The binder covers a mixed surface on its target, a tyrosine specific protein phosphatases domain-containing protein. Aromatic side chains from a helix and a neighbouring strand form a patch bordered by polar and charged groups. All structures and binding effects described here are computed, and would need confirming by experiment.

Target sequence: MTYSLKWFTVGAGRITLGARPTPEYLQQLRQQGVTHIATIQTSEENKPELKNDVTSAGLHWLWLPFNVADMFVNNDTEKAFLQQYLQEVAETLREGNSVYLHCDGNCERCRLFLYALCIYQRIPASSAYNIIHSFGGDKANQLSRRELQQAAEIVA

Starting minibinder, 63 residues: MTTKERIELLASFETREERREAILGFTKRDFGGLVAKYSRSPEYVELVRLVFRIWREIQKERQ

A model of the two together, with the target as the first chain:
């Protein structure tokens, strides 16, 4: 099955969002030019199968285990972790890579991360909102204005 | 002490109180190094979270 990806260009690279990939789908992603699989999962969610599947498909794995629940309680630890992860993804994109970003669920964490990445790259907030909305439509509406503002403040 | 030595020391302890005692002398820079080096480490990321939380509790007690 051919999967049509919607790309957002960031510097020399590009990023897209999607569902958790199966081993079979990873081969299709590689064929479409994906270089990196960026995974937002906590340590509890992480299983060795995903890392093994990604590396077996010839792709690089970027594990991003920031804790979304703790981010909203103004936790300095999660702020530092988010900033570190944004820096690493931005570096990957600056090198001309194609990043497929996913989590396990409804992609809420991925949209929040993408929004924060846009702010980190100094994209205006209204444009950042439109970008995350384009990937999910009605699912983008599940992120509250407060959650987006908090992500933007952490990045600032 | 290097960032690697710090994380290995913290990992050698079994209790929260042992870790609390060990980090009393750690600086904000020391924790910055731990995050930079271990934020994506399956082995250490949760330990870094734990000790950072403990360290902030200590800082609040001193205020």
């Amino acid at each position: 099955m051919t999967y049509s990806l919607k790309w957002f260009t960031v510097g020399a690279g590009r990023i897209t969002l999607g569902a958790r990939p199966t081993p079979e789908y990873l081969q299709q992603l590689r064929q479409q030019g994906v270089t990196h699989i960026a995974t937002i999962q906590t340590s509890e969610e992480n299983k060795p199968e995903l890392k093994n599947d990604v590396t077996s498909a010839g792709l690089h794995w970027l594990w991003l285990p920031f804790n979304v629940a703790d981010m909203f309680v103004n936790n300095d630890t999660e702020k530092a972790f988010l900033q570190q992860y944004l820096q690493e993804v931005a570096e990957t994109l600056r090198e001309g890579n194609s990043v497929y970003l996913h989590c396990d669920g409804n992609c809420e964490r991925c949209r929040l991360f993408l929004y924060a990445l846009c702010i980190y790259q100094r994209i205006p907030a209204s444009s950042a909102y439109n970008i995350i909305h384009s990937f999910g439509g009605d699912k983008a509406n599940q992120l509250s204005r407060r959650e987006l503002q908090q992500a933007a403040e952490i990045v600032a | 002490m290097t960032t690697k030595e710090r994380i290995e020391l913290l990992a050698s302890f079994e209790t929260r109180e042992e870790r609390r005692e060990a980090i009393l002398g750690f600086t904000k820079r020391d924790f910055g190094g731990l995050v930079a080096k271990y934020s994506r480490s399956p082995e250490y990321v949760e330990l870094v979270r734990l000790v950072f939380r403990i360290w902030r509790e200590i800082q609040k007690e001193r205020q």

The patch consists of target W63, F81 and Y85, with the acidic D76, E78 and E88 nearby. The binder meets it with helix 3, helix 4 and the loop between them. Each round mutates the best binder so far, called the parent, and is judged against it.

## Round 1: F52M

Binder F52, in helix 4, rests against target T77. F52M probably leaves the binder holding the target far less tightly. No reliable bound structure emerges, which suggests that a flexible methionine cannot replace the broad, rigid ring.

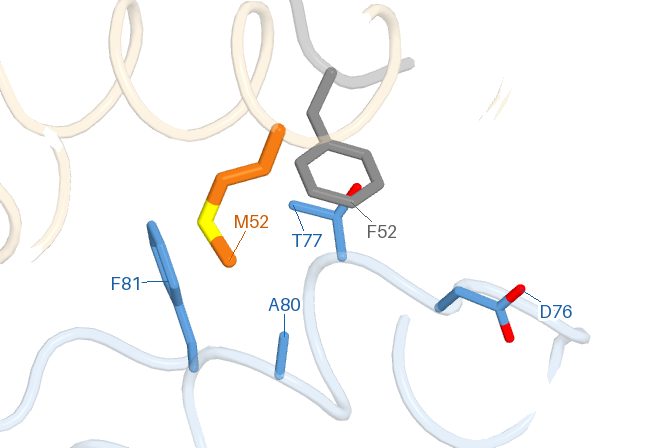
F52M near target D76, T77, A80 and F81, with the old side chain gray, the new one orange and target residues blue. Dashes in these pictures mark polar contacts in a single prediction; the text counts only contacts that most of the models share.

## Round 2: F52K

Lysine now replaces the same ring beside target T77. With F52K, we expect much looser binding. The binder again cannot be placed with confidence, plausibly because a charged, flexible chain also lacks the ring's packing surface.

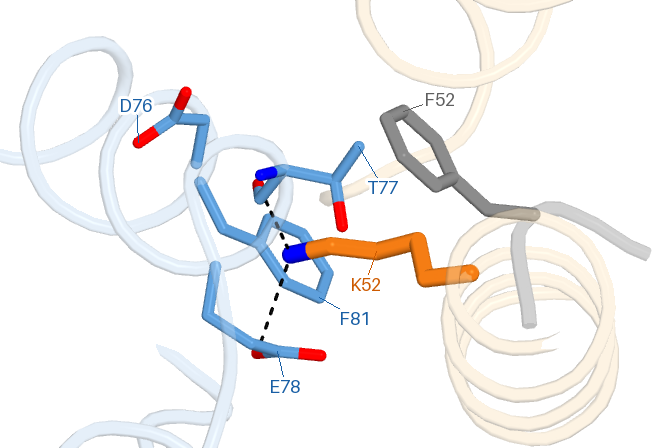
F52K near target D76, T77, E78 and F81.

## Round 3: P42E

P42, in the binder's loop, lies against target W63. The binder carrying P42E is predicted to outperform the parent. Glutamate keeps that contact while adding a hydrogen bond to target N46 and a salt bridge to K51, which likely explain the gain. P42E is carried forward.

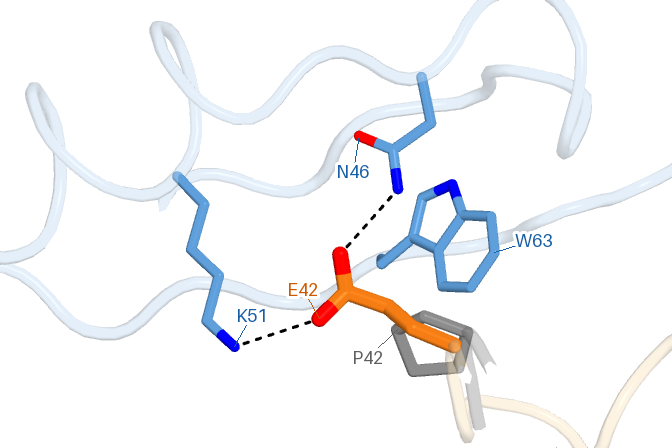
P42E with target N46, K51 and W63.

## Round 4: R49G

From helix 4, binder R49 hydrogen-bonds to the backbone of target P65, pairs with E78 and touches T77 and F81. R49G is likely to weaken predicted binding greatly. No dependable pose remains, presumably because glycine has no side chain for these interactions and may also loosen the helix.

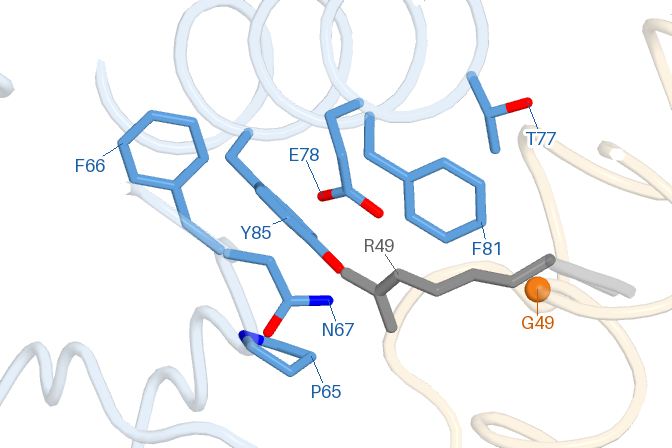
R49G, superposed on the earlier pose, near target P65, T77, E78 and F81.

## Round 5: V35L

Binder V35, in helix 3, contacts target F81 and Q84. If we introduce V35L, the modelled binding becomes much tighter. Leucine keeps both neighbours and also reaches target A80, apparently filling the space between the helices more completely. The parent is now P42E/V35L.

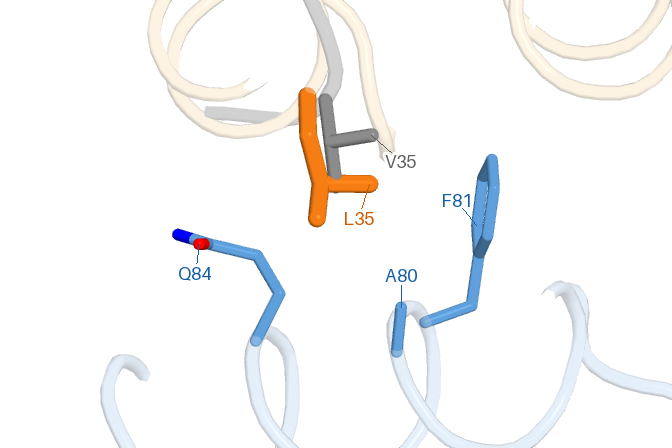
V35L with target A80, F81 and Q84.

## Round 6: R49Y

In this parent, binder R49 engages target P65, E78 and F81. The R49Y variant underperforms the parent in computed binding. Tyrosine preserves the bond to the P65 backbone and lies against T77, E78 and F81, while binder F52 gains contact with F81. The lost salt bridge to E78 is the likely cost.

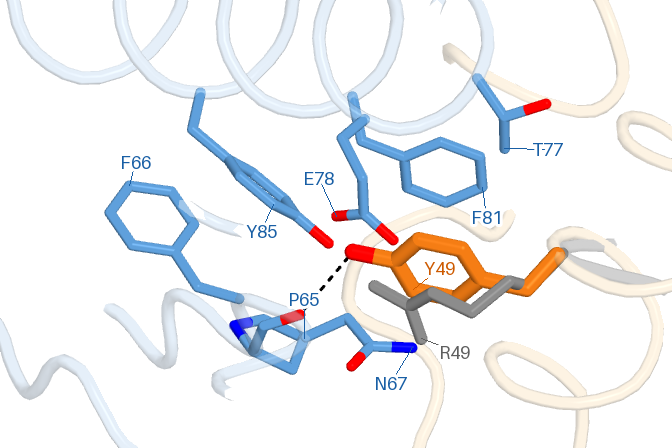
R49Y with target P65, T77, E78 and F81.

## Round 7: G32R

Binder G32, in helix 3, has no lasting contact with the target. G32R probably leaves the binder less tightly bound. Arginine finds no steady partner either, so the contacts do not explain the predicted decline.

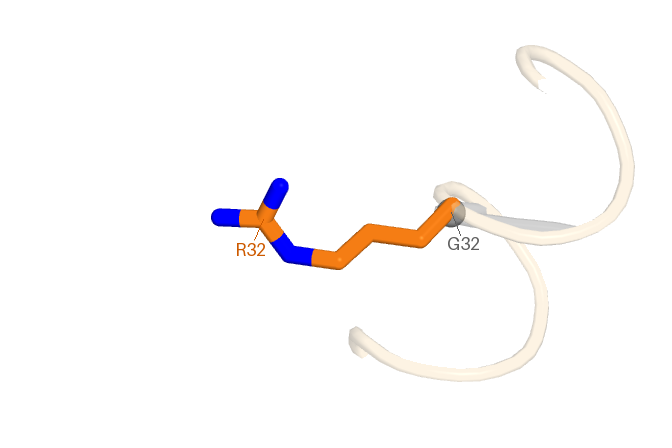
G32R, with no target residue close enough to draw.

## Round 8: G32F/R53D

Binder G32 stands clear of the target, while R53, in helix 4, only grazes target T77 and E78. With G32F/R53D, we expect tighter binding. F32 brushes target A80, and D53 hydrogen-bonds to T77. In the loop, binder S39 gains a hydrogen bond to target E88 and leaves F81, while binder R40 reaches target L62. The new hydrogen bonds may help, but neither mutation can be credited alone. Both join the parent.

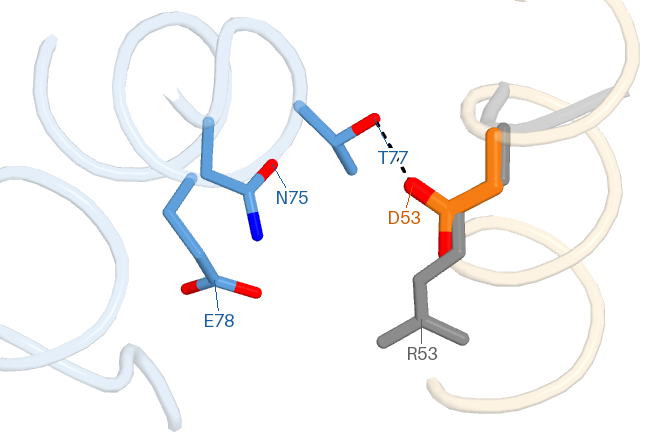
R53D with target N75, T77 and E78.

## Round 9: L35Y

Binder L35 sits among target A80, F81 and Q84. The binder carrying L35Y is predicted to fall far short of the parent. Its position on the target becomes uncertain, suggesting that a space suited to leucine cannot take a larger ring with a polar tip.

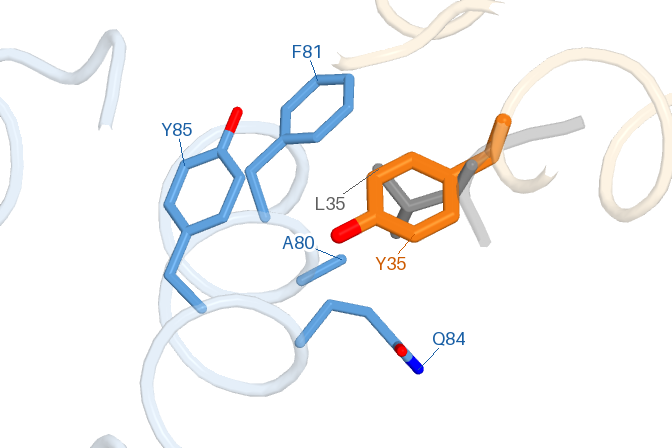
L35Y near target A80, F81, Q84 and Y85.

## Round 10: E46D

Binder E46, in helix 4, touches and hydrogen-bonds to target S43. E46D leaves the predicted binding about as tight as before. The shorter acid keeps the hydrogen bond, and binder R56 gains a salt bridge to target D76. Either acid seems adequate, and the parent retains E46.

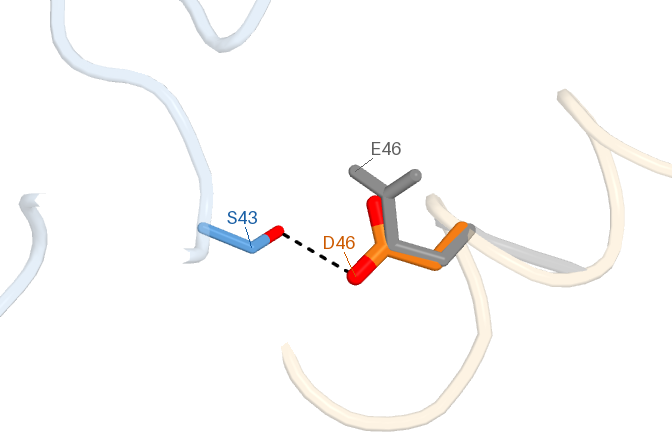
E46D with target S43.

## Round 11: R49N

Binder R49 still links target P65, E78 and F81. If we introduce R49N, much looser binding is predicted. No convincing complex forms. Asparagine can donate hydrogen bonds, but it is uncharged and probably too short to span these partners.

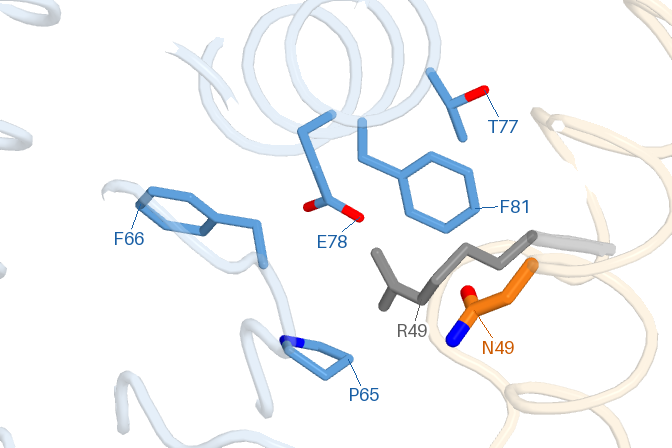
R49N, superposed on the earlier pose, near target P65, E78 and F81.

## Round 12: V48Q

Binder V48, in helix 4, presses against target F81. The V48Q variant lags far behind the parent in computed binding. The model settles on no trustworthy pose, perhaps because a longer, polar amide fits poorly against the aromatic ring.

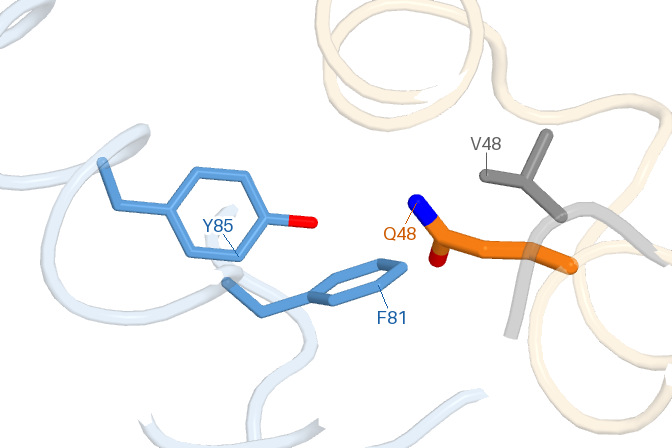
V48Q, superposed on the earlier pose, near target F81 and Y85.

## Round 13: S39I

Binder S39 touches target Y85, bonds to it through the backbone, and hydrogen-bonds to E88. S39I is expected to leave the binder far less tightly bound. Isoleucine keeps the backbone bond and contacts target F81, Q84 and Y85, but loses the bond to E88. Its branched bulk may crowd the interface or strain the loop, outweighing the added contact.

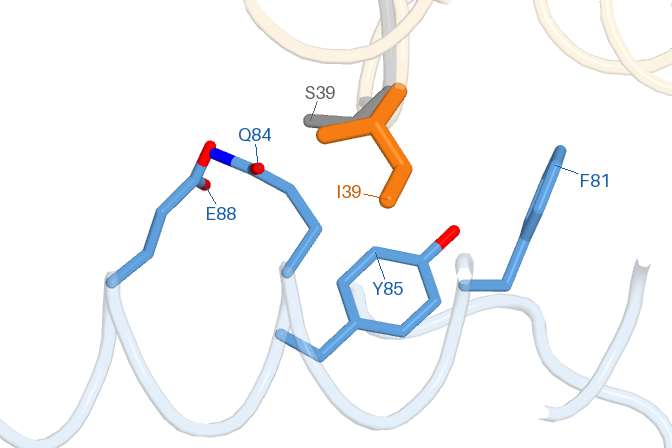
S39I with target F81, Q84, Y85 and E88.

## Round 14: L50E

Binder L50 lies in helix 4 without any persistent target contact. With L50E, we expect binding to hold roughly steady. Glutamate also stays off the target, which probably explains the tolerance, although binder D53 now nestles against target T77. The parent keeps L50.

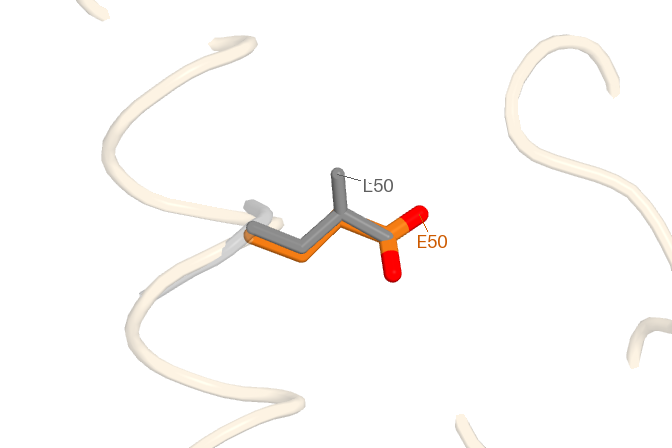
L50E, with no target residue close enough to draw.

## Round 15: L35M/R56K

Binder L35 contacts target A80, F81 and Q84, and binder R56, in helix 4, leans on target D76. The binder carrying L35M/R56K is predicted to underperform the parent by a wide margin. Methionine keeps the same neighbours, but lysine scarcely reaches D76. Binder R40 and V45 lose target L62 and F81 respectively, while binder S39 regains F81. Poorer overall packing may be responsible, though the two mutations cannot be separated.

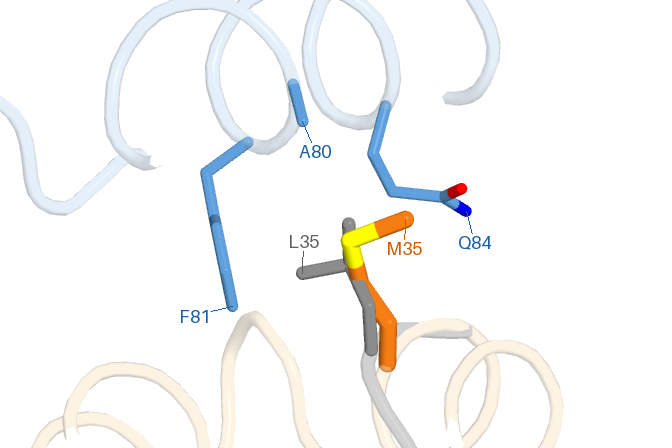
L35M with target A80, F81 and Q84.

## Round 16: R49E

This mutation reverses the charge of binder R49, which pairs with target E78 and contacts P65 and F81. R49E is expected to leave binding far weaker. No reliable arrangement is found, consistent with a salt bridge giving way to repulsion from E78.

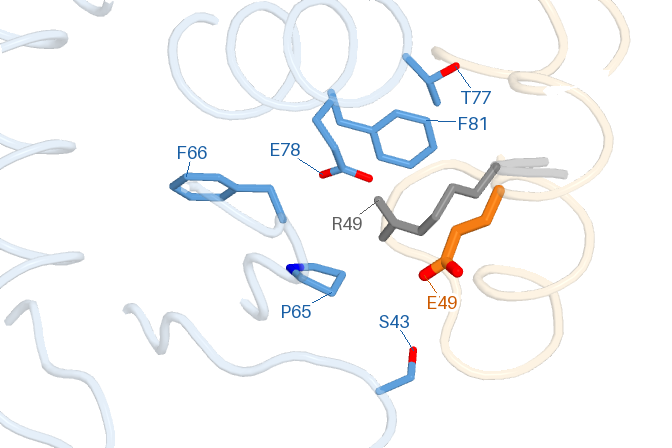
R49E, superposed on the earlier pose, near target P65, E78 and F81.

## Round 17: R40L

R40, in the binder's loop, lies along target L62, W63 and Y85 and forms a salt bridge with E88. If we introduce R40L, the modelled binding becomes much looser. The complex is no longer well defined. Leucine offers nonpolar surface, but seemingly lacks the reach and charge this site favors.

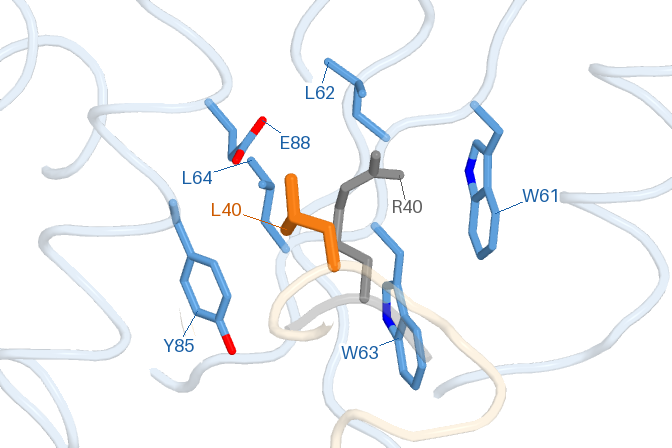
R40L near target L62, W63, Y85 and E88.

## Round 18: R40M/E46H

Binder R40 spans target L62, W63, Y85 and E88, while binder E46 bonds to target S43. The R40M/E46H variant trails far behind the parent in predicted binding. Histidine keeps the S43 bond, whereas methionine touches L62, Y85 and E88 but loses W63 and the salt bridge. Binder S39 loses its bond to target E88 and binder V45 leaves target P65 and F81, although binder S39 and F52 now touch F81. Given R40L, the missing arginine is the likelier cause, but histidine may contribute.

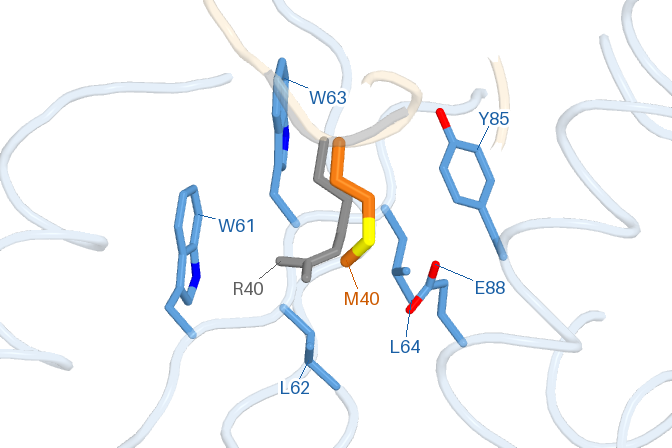
R40M with target L62, W63, Y85 and E88.

## Round 19: S39G

Binder S39 hydrogen-bonds to target Y85 and E88. S39G leaves the computed binding about as tight as before. Glycine keeps only the backbone bond to Y85. Binder F32 settles onto target A80, while binder R40 and V45 lose target L62 and P65 respectively. The E88 bond thus appears dispensable, pointing to bulk as the problem with isoleucine. The parent keeps S39.

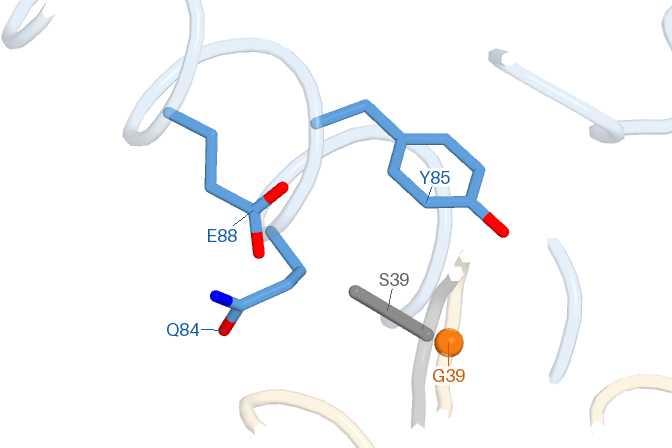
S39G with target Q84, Y85 and E88.

## What the predictions favor

The best design overall is G32F/V35L/P42E/R53D, from round 8. It is predicted to bind far better than the starting design, and its interface is modelled with confidence.

Final sequence: MTTKERIELLASFETREERREAILGFTKRDFFGLLAKYSRSEEYVELVRLVFDIWREIQKERQ

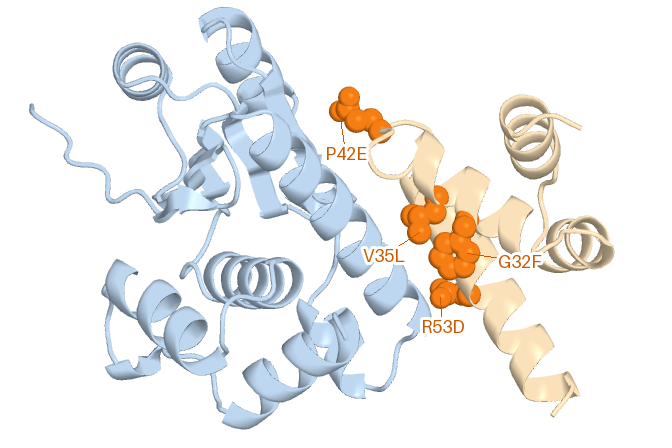
The final complex, with the target pale blue, the binder pale orange and side chains that differ from the start as orange spheres.

The predictions favor closely fitted nonpolar side chains along the target helix bearing T77, A80 and F81: leucine at binder position 35, valine at 48 and phenylalanine at 52. Binder V45, never varied, connects target F81 to W63 and P65. Arginines at binder positions 40 and 49 appear to anchor the interface, each lying against aromatic surface while pairing with a target glutamate, E88 and E78 respectively.

At the edges, the models prefer glutamate at binder position 42, facing target N46 and K51, and accept either acid at binder position 46. Binder F32 and D53 are supported only as a pair, and position 39 does best with a small residue whose backbone bonds to target Y85.

The predictions argue against replacing either anchoring arginine, adding bulk at 39, or placing tyrosine at 35, glutamine at 48, a flexible chain at 52 or arginine at 32. They favor a binder that matches the shape of the aromatic patch and complements the charges around it.